# Residue replacements in a nanobody against a PTS EIIBC component

The target is the PTS system N-acetylmuramic acid-specific EIIBC component from Enterobacteriaceae.

Target sequence, possibly a single domain: MDKTAALASDILRGIGGEQNILRLENCMTRVRVEVQDDSQLDIPRLKALPGVSGYVKQGEQHQLIVGPGKAAQVVDAMRVQIAAGGVKPDDAMARTKIRGESEV

Starting nanobody (VHH), numbered sequentially like the target: QVQLQESGGGLVQAGGSLRLSCAKSGRTSHIFGSGWFRQAPGKEREFVAAIWKIGDSTNYADSVKGRFTILRDKGMNTAYLQMNSLEPEDTAVYYCAALTRITRDVDDFDFWGQGTQVTVSS

Backbone model:
């Protein structure tokens, strides 16, 4: 996994997963995110990530400073990862085990 | 660019059912939501239903809850609107919309189809 994809994955986890996202965008230097539930953000974890040089909150927007030209690459990687996770094969994997899951 | 083409519209009796389809083409790999809107003559376009890639969740207008169901394929390339218990008040041009921004806001749909007529006779 390249460094940009690893950073994108780590940011997704640190903001509470894709299901916590209300809006995700970037400027030249920053990944900008609005979330449903601020309490799911692990800000100390996010600030410690390799490639993240800072964190700022402006209004409802959480901002991770990643540097010039990097922010778009990171958001593009996050976009790809979010798109790939829409219907996960884990439902199929989960059904290969004997469980008490009720049939619907 | 994303192009959208609706199909499945037509004339149906009150109480009947109809399924609309929305085929998307062009740059479809980054579609994060599909939506349906409608516009009756002399009225403003109104939201009907949306399905979001993020959270795999749905939203419906109050006027269609329990009667309409929005569905999608795995890749968001095709969306459907299953319309049951149709009423004359559902008569409108139905528009498919696509969201390519990473949001879950019905106001952010950025690509639109040309519309398909649904007419519900009493």
């Amino acid at each position: 996994m390249d460094k940009t994809a690893a950073l994108a994955s780590d940011i997704l986890r640190g903001i509470g997963g894709e299901q916590n996202i209300l809006r995700l965008e970037n400027c030249m230097t920053r990944v900008r995110v609005e979330v449903q539930d601020d309490s799911q953000l692990d800000i100390p974890r996010l600030k410690a990530l390799p490639g993240v040089s800072g964190y700022v909150k402006q209004g409802e927007q959480h901002q991770l400073i990643v540097g010039p030209g990097k922010a778009a690459q990171v958001v593009d990687a996050m976009r790809v990862q979010i798109a790939a996770g829409g219907v996960k094969p884990d439902d199929a994997m989960a059904r290969t085990k004997i469980r008490g899951e009720s049939e619907v | 660019q994303v192009q959208l083409q609706e199909s499945g519209g037509g004339l149906v009796q009150a109480g009947g059912s109809l399924r609309l389809s929305c085929a998307k083409s062009g740059r479809t790999s980054h579609i994060f939501g599909s939506g349906w809107f409608r516009q009756a003559p002399g009225k403003e376009r109104e939201f009907v239903a949306a399905i979001w890639k993020i959270g795999d969740s749905t939203n419906y207008a109050d006027s269609v809850k329990g009667r309409f169901t929005i569905l999608r394929d795995k890749g968001m390339n095709t969306a459907y609107l299953q319309m049951n218990s149709l009423e004359p008040e559902d008569t409108a041009v139905y528009y498919c919309a696509a969201l390519t921004r990473i949001t879950r806001d019905v106001d952010d749909f950025d690509f639109w189809g040309q519309g398909t007529q649904v007419t519900v006779s009493s």

Every structure and binding effect described here is predicted by computation, not measured.

## Mutant 1: I51F

I51F, placed in the starting design, favorably shifts predicted binding. Neither side chain at this CDR2 position touches the target steadily. The pose shifts, binder K53 loses its hydrogen bond to the backbone of target A83, and binder I54 leaves target I82. These contacts do not explain the gain. The mutant becomes the current lead.

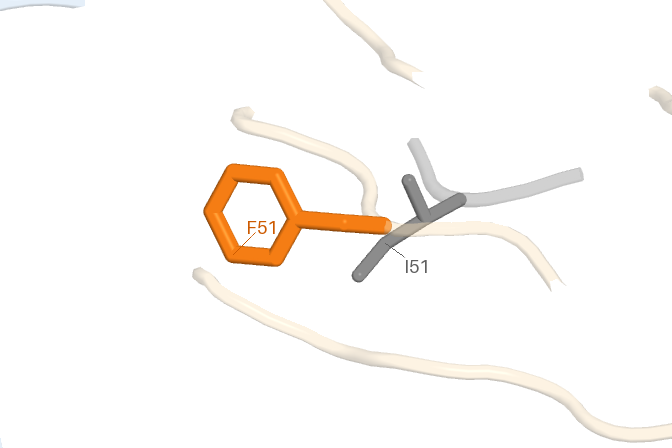
I51F, with no target residue near enough to draw; close-ups show old side chains in gray, new ones in orange and target residues in blue. The close-ups each come from a single predicted structure, whose polar contacts are dashed; the description keeps to bonds found in a majority of the models.

## Mutant 2: R104E

R104E within CDR3 strongly disfavors modelled binding. Binder R104 hydrogen-bonds to the backbone of target Q19 and I21, whereas the mutant cannot be placed reliably. Glutamate is shorter, oppositely charged and unable to donate hydrogen bonds to backbone carbonyls, so it probably removes an anchor. R104 stays.

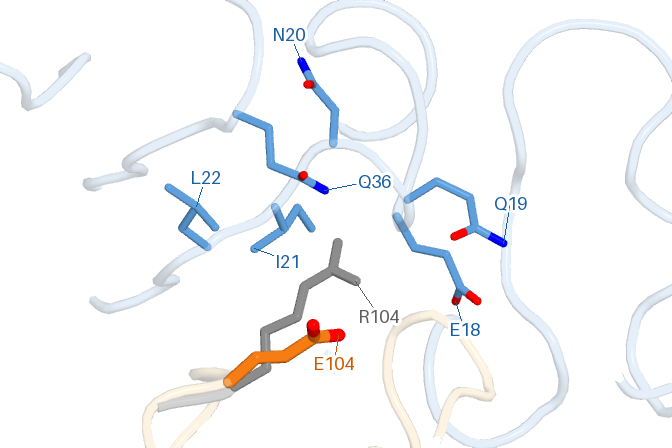
R104E overlaid on the earlier pose, beside target Q19, I21 and L22.

## Mutant 3: G55N, I102N, D108E

G55N, I102N and D108E versus the current lead: predicted binding is far worse. In the lead, binder G55 grazes target E18 and Q19, and binder D108 forms a salt bridge with target R23. Binder I102 pairs backbones with target strand residue L24 and rests against L24 and helix residue R79. No dependable pose emerges for the mutant. A polar amide may suit the I102 site poorly, but the three effects cannot be separated. None is kept.

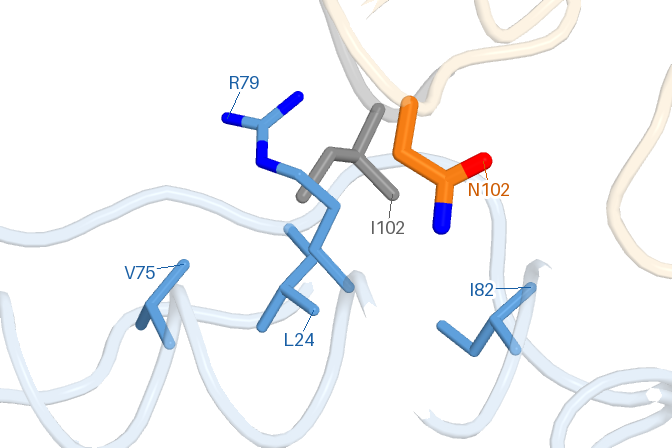
I102N overlaid on the earlier pose, among target L24, V75, R79 and I82.

## Mutant 4: D56E, R104Y, D108N

Putting D56E, R104Y and D108N into the current lead shifts computed binding sharply for the worse. Binder D56 only brushes target I98 in the lead, while R104 and D108 make specific polar contacts. The mutant's placement is uncertain. Losing both the guanidinium that bonds to the target backbone and the charge facing target R23 is a plausible cause. The lead is unchanged.

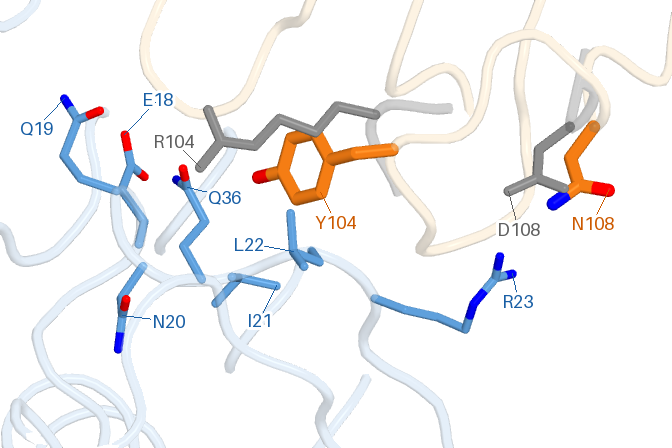
R104Y and D108N overlaid on the earlier pose, near target Q19, I21 and R23.

## Mutant 5: F32S, G55Y, I102F

F32S, G55Y and I102F, one in each CDR, together strongly disfavor predicted binding. Binder F32 lies against target helix residues R79, I82 and A83 in the lead, and the mutant finds no convincing pose. Serine removes that aromatic surface, while new rings at binder positions 55 and 102 could crowd the interface. Any of these may contribute, and all are dropped.

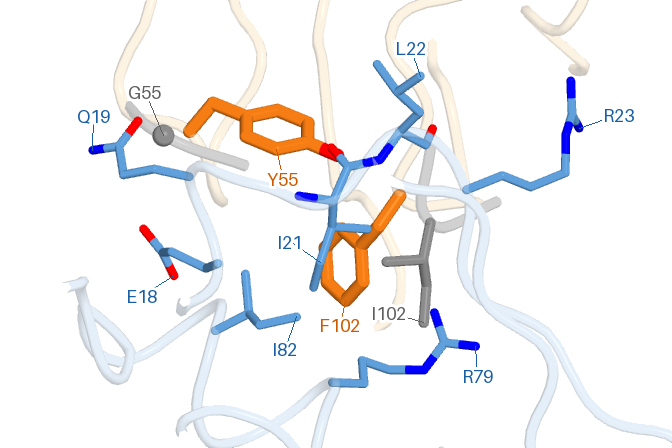
I102F and G55Y overlaid on the earlier pose, with target E18, Q19, I21, R79 and I82.

## Mutant 6: D108P

D108P against the current lead: far worse in the model. The CDR3 aspartate that pairs with target R23 is gone, and no reliable complex results. Proline also restricts the backbone, so lost charge and altered loop shape are both possible causes. D108 stays.

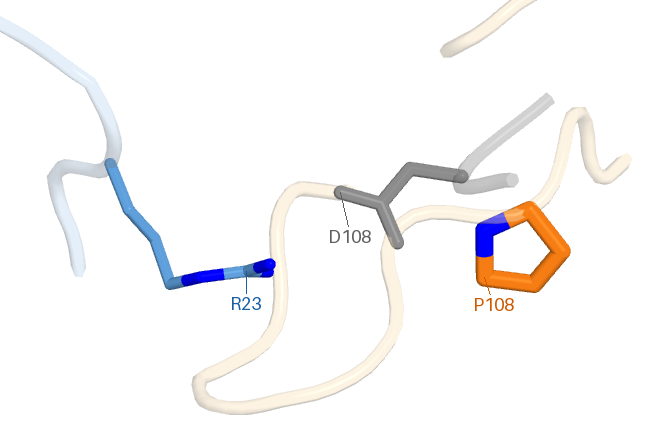
D108P overlaid on the earlier pose, opposite target R23.

## Mutant 7: G55A

G55A, introduced into the current lead, shifts expected binding favorably. Where glycine hardly reaches target helix residues E18 and Q19, binder A55 makes a backbone hydrogen bond to E18 and packs against Q19. A methyl group seems to fit this edge of the site; the larger asparagine and tyrosine appear only in combinations and cannot be judged alone.

As the pose adjusts, binder D56 gains packing and a hydrogen bond to the backbone at target V87, while binder T100 loses its backbone hydrogen bond to target R79. G55A is carried forward with I51F.

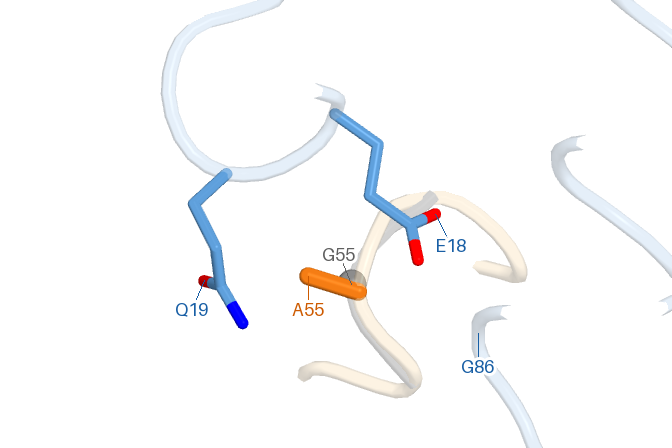
G55A with the old binder overlaid on the new pose, near target E18, Q19 and G86.

## Mutant 8: I54L

I54L within CDR2 strongly disfavors computed binding. Binder I54 now sits against target loop residue I21, and the leucine version has no trustworthy pose. The two side chains share size and hydrophobicity, suggesting that branching matters in this background. The lead keeps I54.

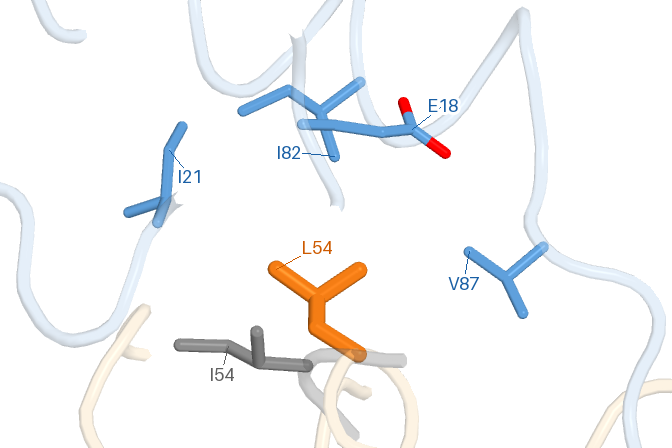
I54L beside target E18, I21, I82 and V87.

## Mutant 9: S29N

S29N versus the current lead: predicted binding is about equivalent. Neither residue at this CDR1 position holds a steady target contact. The pose shifts and binder D56 loses both interactions with target V87, which suggests that they contribute little. S29N is not adopted.

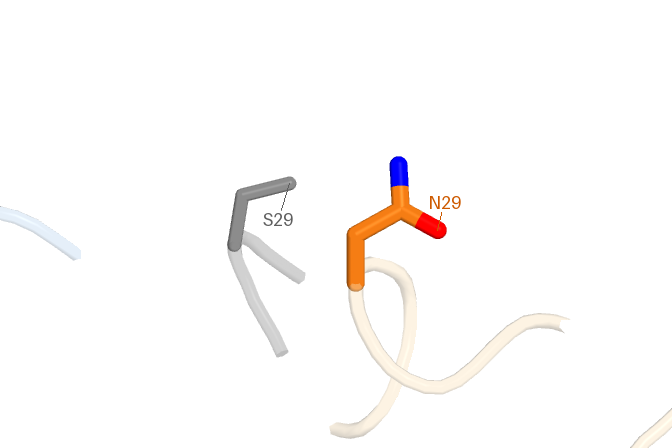
S29N, with no target residue close enough to show.

## Mutant 10: T103E

T103E, placed in the current lead, shifts modelled binding very unfavorably. Binder T103 packs against target strand residue R23, and the mutant cannot be positioned with confidence. Although glutamate complements arginine in charge, it may be too long for this spot between binder I102 and R104. It is discarded.

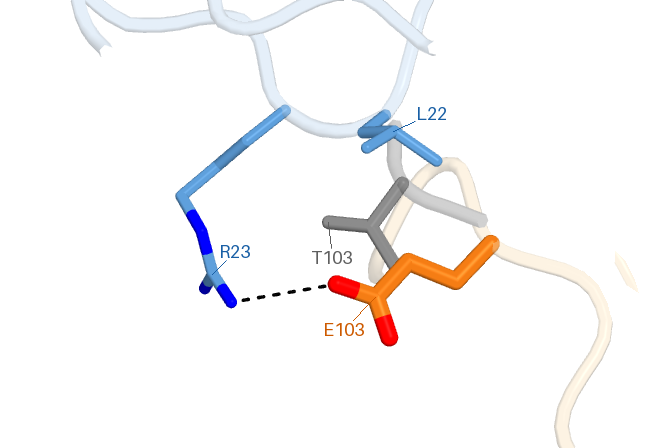
T103E next to target L22 and R23.

## Mutant 11: F32I, K53F, T103V

F32I, K53F and T103V within the binding loops strongly disfavor predicted binding. In the lead, binder F32 meets target R79 and I82, binder K53 skims target E18, I82 and A83, and binder T103 meets target R23. The mutant loses a ring, a charge and a hydroxyl at those respective positions, and its pose is unresolved. No single replacement can be blamed, and none is retained.

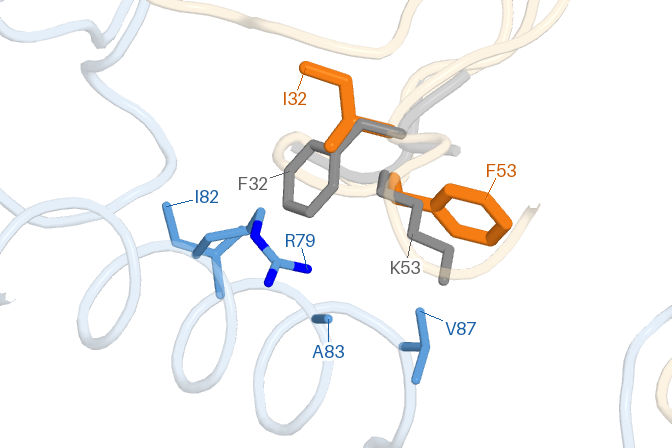
F32I and K53F overlaid on the earlier pose, with target R79, I82, A83 and V87.

## Mutant 12: I54S

I54S compared with the current lead: computed binding is far worse. No credible pose remains. Small, polar serine probably cannot supply the hydrophobic contact that binder I54 makes with target I21. The lead stands.

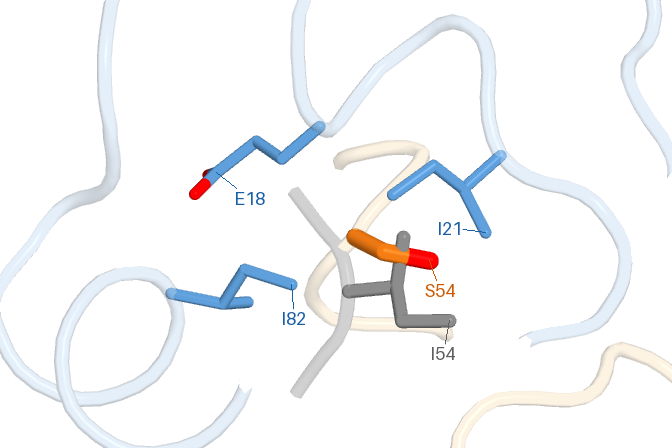
I54S near target E18, I21 and I82.

## Mutant 13: T103M

In the current lead, T103M produces a large unfavorable shift in predicted binding. The binder adopts a different pose, in which position 103 leaves target R23 and only grazes target R30. As with glutamate, a long side chain seems hard to accommodate here. T103M is dropped.

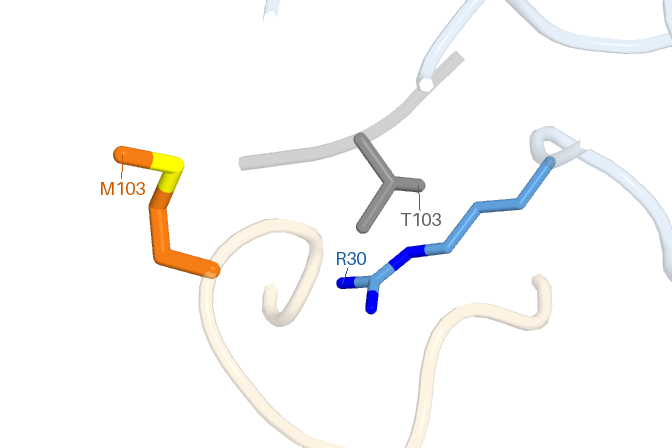
T103M with the old binder overlaid on the new pose, near target R30.

## Mutant 14: T103S

T103S within CDR3 favors modelled binding. Threonine's packing against target R23 gives way to light contact with target L22 and R23. The pose shifts, and binder T100 regains its backbone hydrogen bond to target R79. Removing a methyl group may let the loop settle, consistent with the poor results for larger residues. T103S joins I51F and G55A in the current lead.

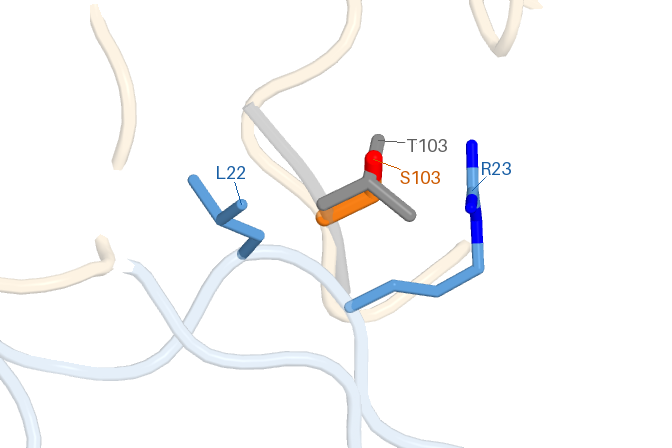
T103S beside target L22 and R23.

## Mutant 15: I54L

I54L versus the current lead, now carrying S103: predicted binding is far worse. Leucine keeps the contact with target I21 and adds target I82. In the shifted pose, binder I102 also reaches target I82, and binder R104 packs against target L22. Binder A55, however, loses its hold on target E18 and Q19. That loss may matter, but the contacts do not clearly explain so large a drop. The lead is unchanged.

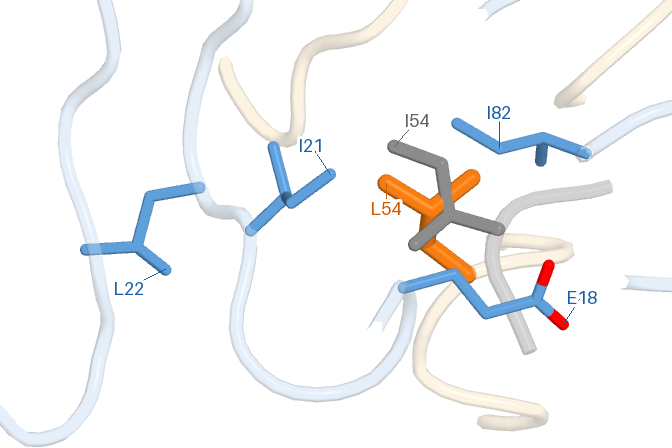
I54L among target E18, I21, L22 and I82.

## Mutant 16: H30L, I54L, D105R

H30L, I54L and D105R, placed together in the current lead, favorably shift predicted binding. Binder H30 scarcely touches target R79, whereas L30 packs against R79 and V80 on the helix. Binder position 54 moves from target I21 to I82. Replacing binder D105 sacrifices a salt bridge with target R23, but R105 lies against R23 despite the like charge and forms a salt bridge with target E34.

The pose shifts, with binder I102 gaining target I21 and I82, and binder R104 gaining target L22. Binder A55 again loses its contacts, so those are evidently dispensable here. Since I54L alone is unfavorable twice, the new helix packing, the new salt bridge or both may offset it or help it fit. Neither H30L nor D105R is tested alone. All three replacements are kept.

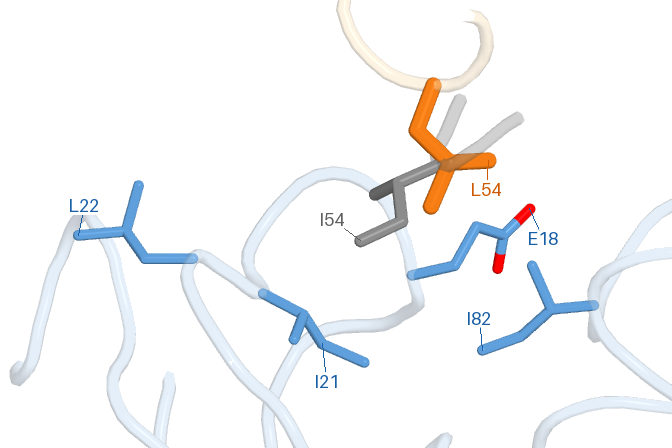
I54L in the triple mutant, with target E18, I21, L22 and I82.

## The resulting design

The best design is mutant 16, carrying H30L, I51F, I54L, G55A, T103S and D105R. Its predicted binding is far better than that of the start, and its interface is modelled with confidence.

Final sequence: QVQLQESGGGLVQAGGSLRLSCAKSGRTSLIFGSGWFRQAPGKEREFVAAFWKLADSTNYADSVKGRFTILRDKGMNTAYLQMNSLEPEDTAVYYCAALTRISRRVDDFDFWGQGTQVTVSS

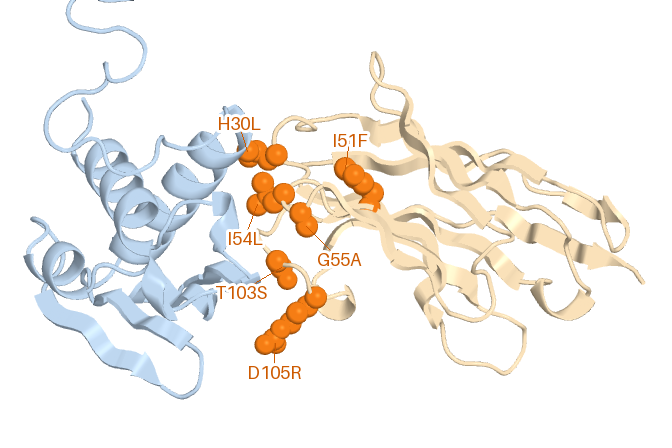
The whole final complex, with the target in pale blue, the binder in pale orange and side chains that differ from the start as orange spheres.

## What this target wants from a binder

The predictions favor hydrophobic side chains against target helix residues R79, V80, I82 and A83, supplied here by binder L30, F32 and L54. Binder I102 spans this helix and target I21 and L24, pairing backbones with L24, while the binder T100 backbone bonds to target R79.

Along the neighboring loop and strands, they favor specific polar partners. Arginine at binder 104 bonds to the backbone of target Q19, I21 and L22, and aspartate at binder 108 pairs with target R23. Arginine at binder 105 can reach target E34, though it is supported only in combination. Small residues do best at binder 55 (alanine) and 103 (serine), and phenylalanine at 51 helps without steady contact.

The predictions disfavor glutamate at binder 104, proline at 108, long side chains at 103, serine at 54, and I54L without its accompanying replacements. Replacing binder F32 or I102 also looks risky, although that evidence comes only from combined mutants.